The target is aminoglycoside N(3)-acetyltransferase.

Target sequence: MTQDLPHTTATLATDLRNLGLTGGDVVLVHSAVAAIGFVAGHVQAVAEALLTVLGPHGTLIVPTHTPNNTDPATWERPPVPETWWPVIREQSPGFDPQRTPSRWMGALSETIRTWPGTLRSTHPETSFAAIGPLAATITADHPLHDGLGDRSPLGALYRADGKVLLLGCDHANNTSLHLAECRQPDPPAEPHGAAVRNPDGTSTWHTWTSPVADETDFDDIGRAYEKTGPVTTGRVGNATTRLMPQRALVDFATTWITQNRTT

Starting nanobody, numbered sequentially along its chain: EVQLVESGGGVVQPGRSLRLSCAASGFTLRRFSMHWVRQAPGKGLEWIGNIKGGGSTKYNPSLKSLVTISRDDSTNTLYLQMNSLRAEDTAIYYCARLSSIAKVVYRSYWGKGTLVTVSS

Backbone model:
């Protein structure tokens, strides 16, 4: 047994405040809730702790990506048969911010996506959800071509001088580093496709081009950033947790990628 | 267009070594993380390891002592060196370029694979 008592909304809120999260913050949270340990009230208590600390003037953002709503031609091996591709493209119900569950973003992300008052951006692959006073600004105008760039919720967080919280997970999950990729001069790009649900209930297959997303070296970027950049590390429950300014992180990563990927 | 072509497979005796090649075209290999993956008969995909744009490598812990990944930027070619081959190393070997977000692959490019058969 690694715990004397269960964690609670109250003890988690104290841990978050001790880490430096405060009322009024605008924060993007990536989480591995299991790392926290046992929580009375499970993921609901984790969500309530975050919202309690942020208060009525703070804004909570989570990733609500839908990687399973993508072009079947690009799926990992074993792929589905090619004869299925037109059916998947034409017959999928399409991304709907209200209906489409997030996939592989963790229990906290899905809990916040469905929380009363949460807004969700409309990108069919890389949407984000937000609750709080800046939620509408964060989730507005999420264009297909800029799923993780300056016109995405990551860019909006950058302009808001917001924070990134890595709750029990590492920099491989630190999606703000993709903004640094998008900011490279002439970044390598690749085609994308997804079904999007129309207002009349039908769906349309969309195609677009976006910068390549490759998180494989994000642990290297994170280690380098933490040597000199502003970051607070502590525990939230049992989870090793990091809090950092998003601007400082992205600015560092933009330079790092230029120096380490393009030779 | 992005293309990956594996070569160097064949029948090899147990205990021997083999080097596989992956010729890349349509992109500059060193700008991307590249992966080797294998599939034994009747089994799922098994990740072997990767080489990142900066040249560092990471390997499946169960294979780490047996494999080495390298690349030659002048020929845009990725390599997999395998040593002390065993019958259980019989598989189709693939090289892949993966695009991923938060450990989830969003787009992948694969070669057609090269078969390695380890038998006496």
């Amino acid at each position: 047994m690694t715990q004397d008592l269960p964690h609670t909304t109250a003890t988690l809120a104290t841990d978050l405040r001790n880490l430096g999260l405060t009322g009024g913050d605008v924060v993007l949270v990536h989480s591995a809730v299991a790392a926290i340990g046992f929580v009375a009230g499970h993921v609901q208590a984790v969500a309530e702790a975050l919202l309690t600390v942020l208060g009525p003037h703070g804004t909570l953002i989570v990733p609500t990506h839908t990687p399973n709503n993508t072009d079947p031609a690009t799926w990992e091996r074993p792929p589905v048969p090619e004869t299925w591709w037109p059916v998947i493209r034409e017959q999928s119900p399409g991304f709907d911010p209200q209906r489409t569950p997030s996939r592989w973003m963790g229990a906290l992300s899905e809990t916040i996506r469905t929380w009363p008052g949460t807004l969700r951006s409309t990108h069919p692959e890389t949407s984000f959800a937000a609750i709080g006073p800046l939620a509408a600004t964060i989730t507005a105008d999420h264009p297909l071509h800029d799923g993780l760039g300056d016109r995405s919720p990551l860019g909006a967080l950058y302009r808001a001088d917001g924070k990134v919280l890595l709750l029990g997970c590492d920099h491989a999950n630190n999606t703000s580093l993709h903004l640094a990729e998008c900011r490279q001069p002439d970044p390598p790009a690749e085609p994308h496709g997804a079904a999007v649900r129309n207002p009349d209930g039908t769906s349309t297959w969309h195609t677009w081009t976006s910068p390549v997303a490759d998180e494989t070296d994000f642990d290297d970027i994170g280690r380098a950033y933490e040597k000199t950049g502003p970051v607070t590390t502590g525990r939230v429950g049992n989870a090793t947790t990091r809090l950092m300014p998003q601007r400082a992180l992205v600015d560092f990563a933009t330079t790092w990628i230029t120096q380490n990927r393009t030779t | 267009e992005v293309q990956l072509v594996e070569s160097g497979g064949g029948v090899v005796q147990p205990g021997r070594s083999l080097r596989l090649s992956c010729a890349a075209s349509g992109f500059t290999l060193r700008r991307f993380s590249m992966h080797w993956v294998r599939q034994a008969p009747g089994k799922g995909l098994e990740w072997i390891g990767n080489i990142k744009g900066g040249g560092s490598t990471k390997y499946n812990p169960s294979l780490k002592s047996l494999v080495t990944i390298s690349r030659d930027d002048s020929t845009n070619t990725l390599y997999l060196q395998m040593n002390s081959l065993r019958a259980e190393d019989t598989a189709i070997y693939y090289c892949a370029r993966l695009s991923s977000i938060a450990k989830v692959v969003y787009r992948s490019y694969w070669g057609k694979g090269t078969l390695v058969t380890v038998s006496s």

All structures here are computed, so read every effect on binding as a prediction rather than a measurement.

In the starting design, the first reference, S33 of CDR1 hydrogen-bonds to target D214 through both backbone and side chain and rests against target T216. What does S to L at position 33 do?

Prediction: Binding is greatly reduced, and no reliable bound structure emerges. Leucine lacks the hydroxyl that pairs with the aspartate, and its bulk probably crowds this polar spot.

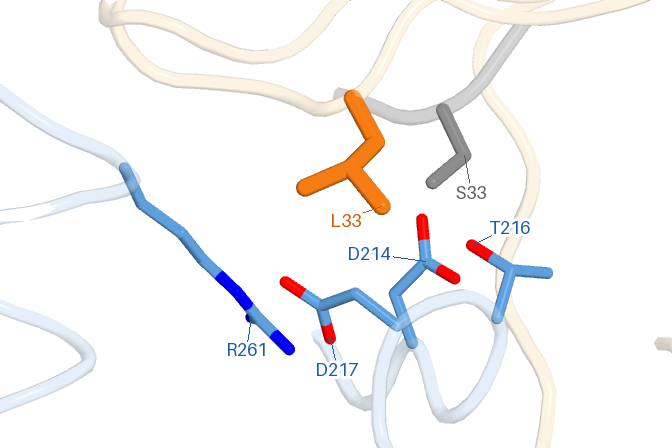
S to L at position 33, with the old side chain gray, the new one orange, and target D214, T216, D217 and R261 blue. The close-ups each come from a single predicted structure, whose polar contacts are dashed; the discussion ignores those that don't recur across predictions.

S99 of CDR3 forms a hydrogen bond with target E190. How does a design with S to V at position 99 fare?

Prediction: Modeled binding is sharply reduced, leaving the nanobody's placement uncertain. Valine's side chain cannot donate a hydrogen bond, so the glutamate likely loses a partner and faces a nonpolar group instead.

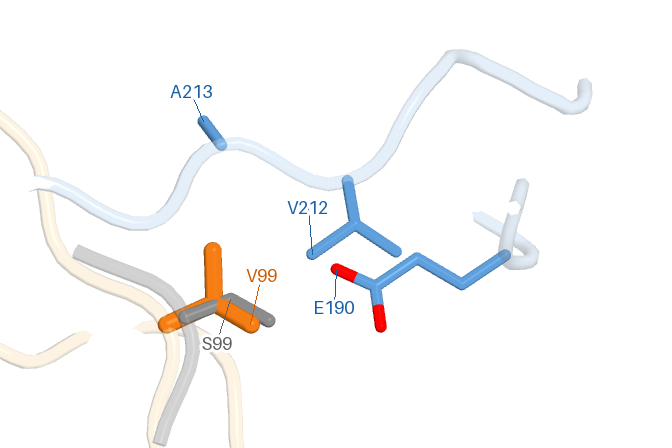
S to V at position 99, beside target E190, V212 and A213.

R31 of CDR1 lies against target P188, and Y106 of CDR3 against target P67 and E125. What follows from combining R to I at position 31 with Y to N at position 106?

Prediction: The pair greatly reduces predicted binding and yields no dependable complex. Losing the aromatic ring against a proline is a plausible cost, but the two substitutions' effects cannot be separated.

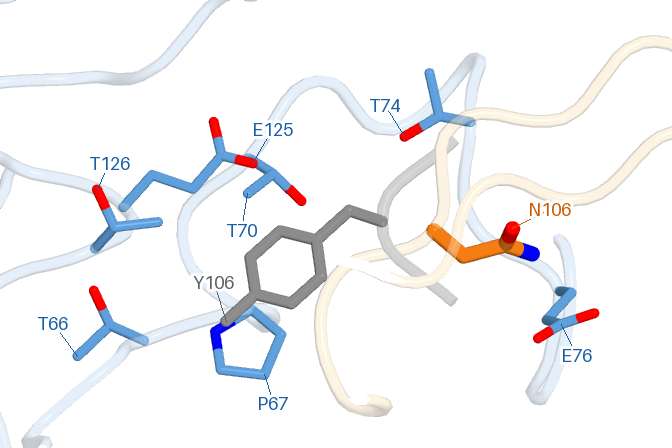
Y to N at position 106, near target P67, T70 and E125.

I101 of CDR3 nestles among target L148, H178 and A213. What is the effect of I to Q at position 101?

Prediction: Binding is much reduced, with no convincing bound arrangement. This largely nonpolar patch probably suits a branched hydrocarbon better than an amide, which must shed water to enter it.

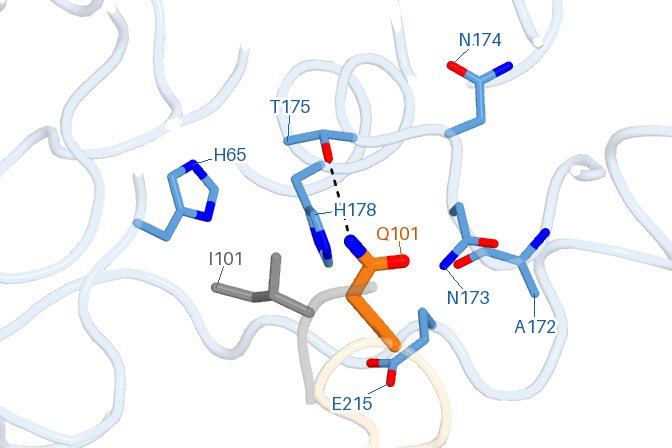
I to Q at position 101, near target N173, T175 and H178.

With the binder's Y106 still touching target P67 and E125, what happens with Y to W at position 106?

Prediction: Binding is essentially unchanged, and the starting design remains the reference. Tryptophan keeps those contacts and also reaches target H65, T66, T70 and T126, while binder S33 gains a hydrogen bond to target T216. The site seems to accept a larger ring, but the added contact brings no clear benefit.

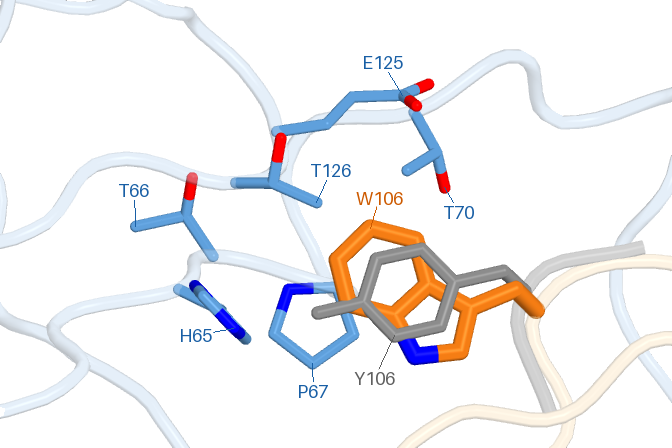
Y to W at position 106, among target H65, T66, P67, T70, E125 and T126.

V105 of CDR3 has no consistent contact with the target. How does V to K at position 105 affect the design?

Prediction: Computed binding is greatly reduced, and the complex cannot be modeled with confidence. The contacts do not explain this. Valine may help shape the loop, which a long, charged side chain could disturb.

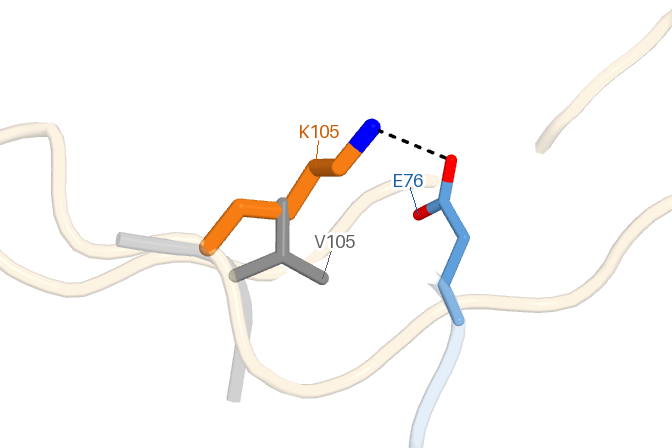
V to K at position 105, with target E76.

Binder R31 touches target P188, and binder S99 hydrogen-bonds to target E190. What comes of R to W at position 31 together with S to H at position 99?

Prediction: This design has far weaker predicted binding and no trustworthy docked position. Either ring might be hard to accommodate, and this design alone cannot show which matters.

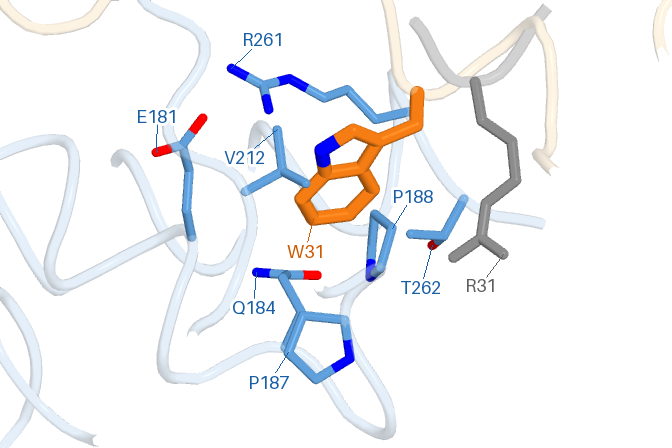
R to W at position 31, near target P187, P188 and V212.

Binder S33 bonds to target D214 and touches T216, while binder I101 meets target L148, H178 and A213. What about S to F at position 33 plus I to L at position 101?

Prediction: Binding is heavily reduced, and the binding mode is unresolved. Phenylalanine, like leucine earlier at position 33, replaces a small hydroxyl-bearing side chain with nonpolar bulk. That could suffice, so the effect of leucine at position 101 remains unknown.

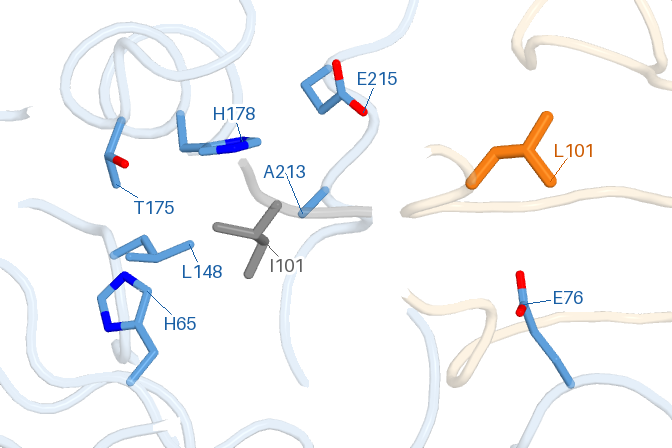
I to L at position 101, laid onto the earlier design's pose near target L148, H178 and A213.

N50 of CDR2 only grazes target T216. What does N to Q at position 50 change?

Prediction: Expected binding is strongly reduced, with no well-defined complex. So slight a contact offers little explanation. Glutamine keeps the amide but is a carbon longer, so room may be tight here.

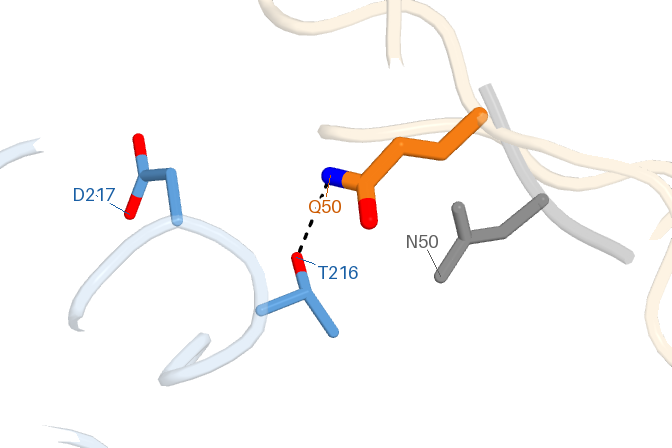
N to Q at position 50, near target T216 and D217.

How does S to H at position 99 behave alone, replacing the binder serine that bonds to target E190?

Prediction: On its own it greatly reduces binding, and the nanobody finds no reliable placement. It is thus enough to account for the earlier loss alongside tryptophan at position 31. Histidine can form hydrogen bonds, so its size or geometry is the likely problem.

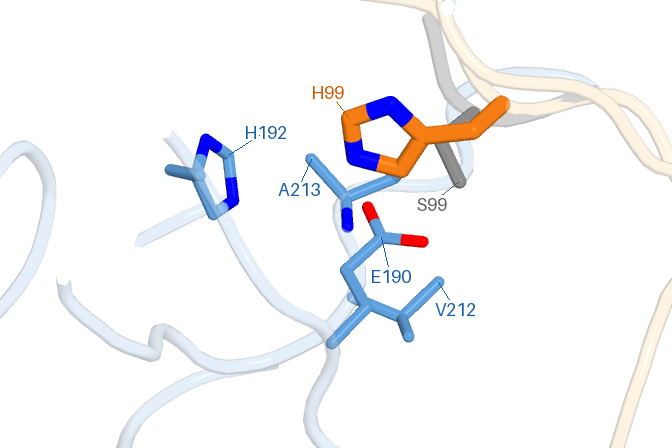
S to H at position 99, near target E190, H192, V212 and A213.

R107 of CDR3 lies along target T74, E190 and P191 and hydrogen-bonds to that proline's backbone. What results from R to Q at position 107?

Prediction: Binding is improved, and this design becomes the reference. Q107 keeps the backbone bond and the contacts with target T74 and E190, now touches target H192, and adds hydrogen bonds to T74 and H192. The shorter, neutral amide appears to match these polar groups better than arginine, despite the nearby acid.

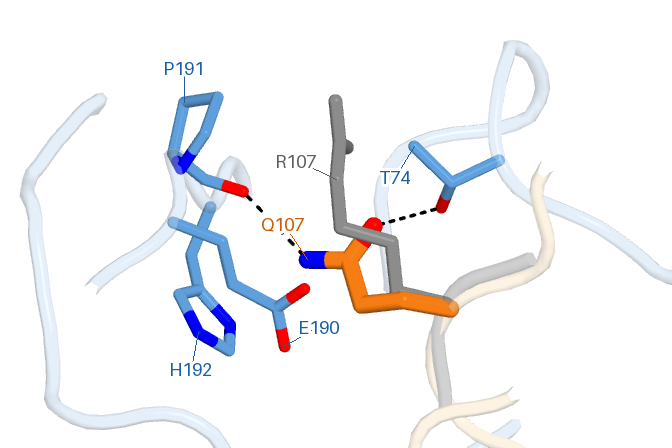
R to Q at position 107, with target T74, E190, P191 and H192.

In the reference carrying Q107, binder Y106 hydrogen-bonds to target H65 and touches P67. What does Y to F at position 106 do?

Prediction: The substitution improves modeled binding, and F106 joins Q107 in the reference. The ring sits against target H65, P67 and E125, suggesting that aromatic packing matters more than the hydroxyl. Shifts elsewhere may contribute: binder R31 and K52 gain salt bridges to target D186 and D214, respectively, and binder N50 bonds to target T216, although binder S33 and S100 lose some backbone hydrogen bonding.

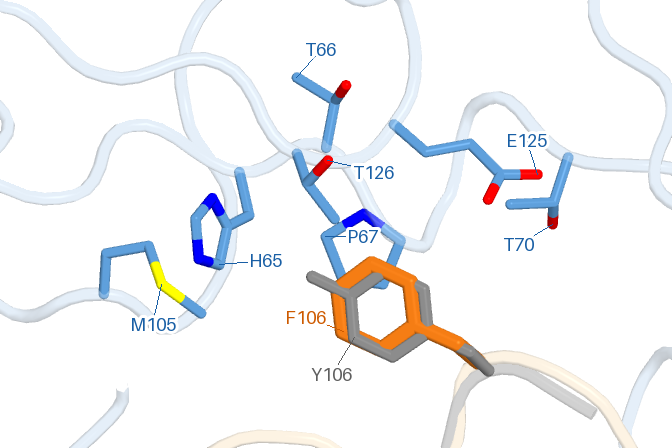
Y to F at position 106, near target H65, P67 and E125.

Binder S99 still bonds to target E190 in this reference. How does S to Q at position 99 turn out?

Prediction: Binding is greatly reduced, without a credible bound structure. Valine, histidine and glutamine differ in chemistry but are all larger than serine, which suggests a need for a small hydrogen-bond donor.

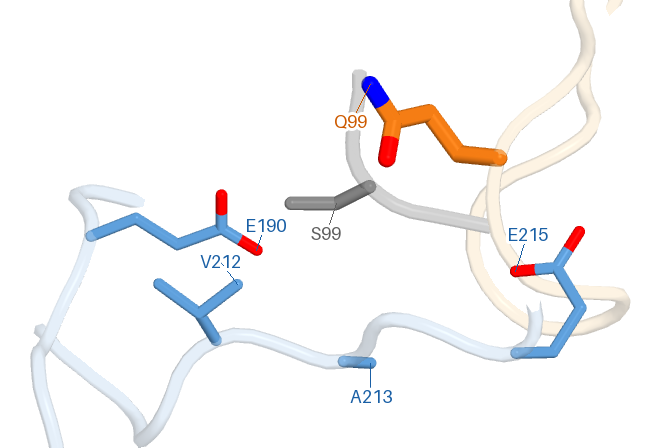
S to Q at position 99, near target E190, V212, A213 and E215.

S100 of CDR3 pairs its backbone with that of target A213 and hydrogen-bonds to target E215. What is the outcome of S to H at position 100?

Prediction: Computed binding is sharply reduced, so serine stays. Histidine preserves the backbone pairing but leans on target E215 without the hydrogen bond. Binder K52 also loses its bonds to target D214 and T216, while binder K58 trades contact with T216 for a salt bridge to target D219. The ring probably unsettles the polar network along this target loop.

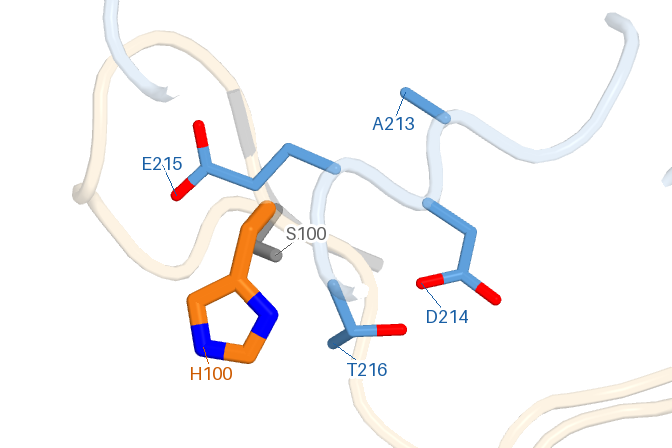
S to H at position 100, beside target A213, D214, E215 and T216.

In CDR2, G53 just brushes target R261 and T263, and S56 makes no lasting target contact. What happens with G to V at position 53 and S to G at position 56?

Prediction: Together they improve predicted binding, and both enter the reference. V53 rests against target R261, while G56 still has no stable partner. Binder S33 regains its backbone bond to target D214 and its contact with T216, and binder K52 moves its salt bridge from target D214 to D220. The binder's R31 salt bridge and N50 hydrogen bond disappear. Valine may add useful packing and glycine may ease the loop's turn, but neither is tested alone.

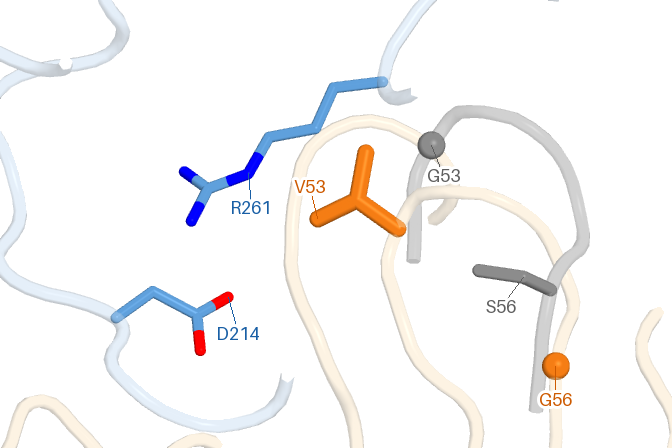
G to V at position 53 and S to G at position 56, with target D214 and R261.

The best design overall carries V53, G56, F106 and Q107. Its predicted binding is greatly improved over the start, and its interface is modeled with confidence.

Final sequence: EVQLVESGGGVVQPGRSLRLSCAASGFTLRRFSMHWVRQAPGKGLEWIGNIKVGGGTKYNPSLKSLVTISRDDSTNTLYLQMNSLRAEDTAIYYCARLSSIAKVVFQSYWGKGTLVTVSS

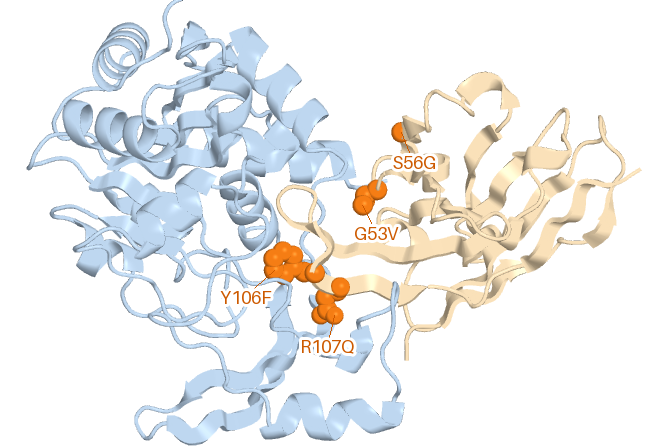
The whole final complex, with the target pale blue, the binder pale orange, and side chains that differ from the start as orange spheres.

Against this target, the predictions favor small hydroxyl-bearing side chains facing acidic residues: binder S33, S99 and S100 opposite target D214, E190 and E215. They favor nonpolar I101 against target L148, H178 and A213, an aromatic ring at position 106 (preferably phenylalanine) against target P67, and glutamine at position 107 beside target T74 and H192. In CDR2, V53 and G56 are favored as a pair. Binder K52, R97 and K103 supply salt bridges to target D220, E190 and D170, though no substitution tests them.

The predictions argue against enlarging those three serines, putting polar glutamine at position 101, lengthening binder N50 or placing lysine at position 105, even though the last two positions have little or no contact with the target.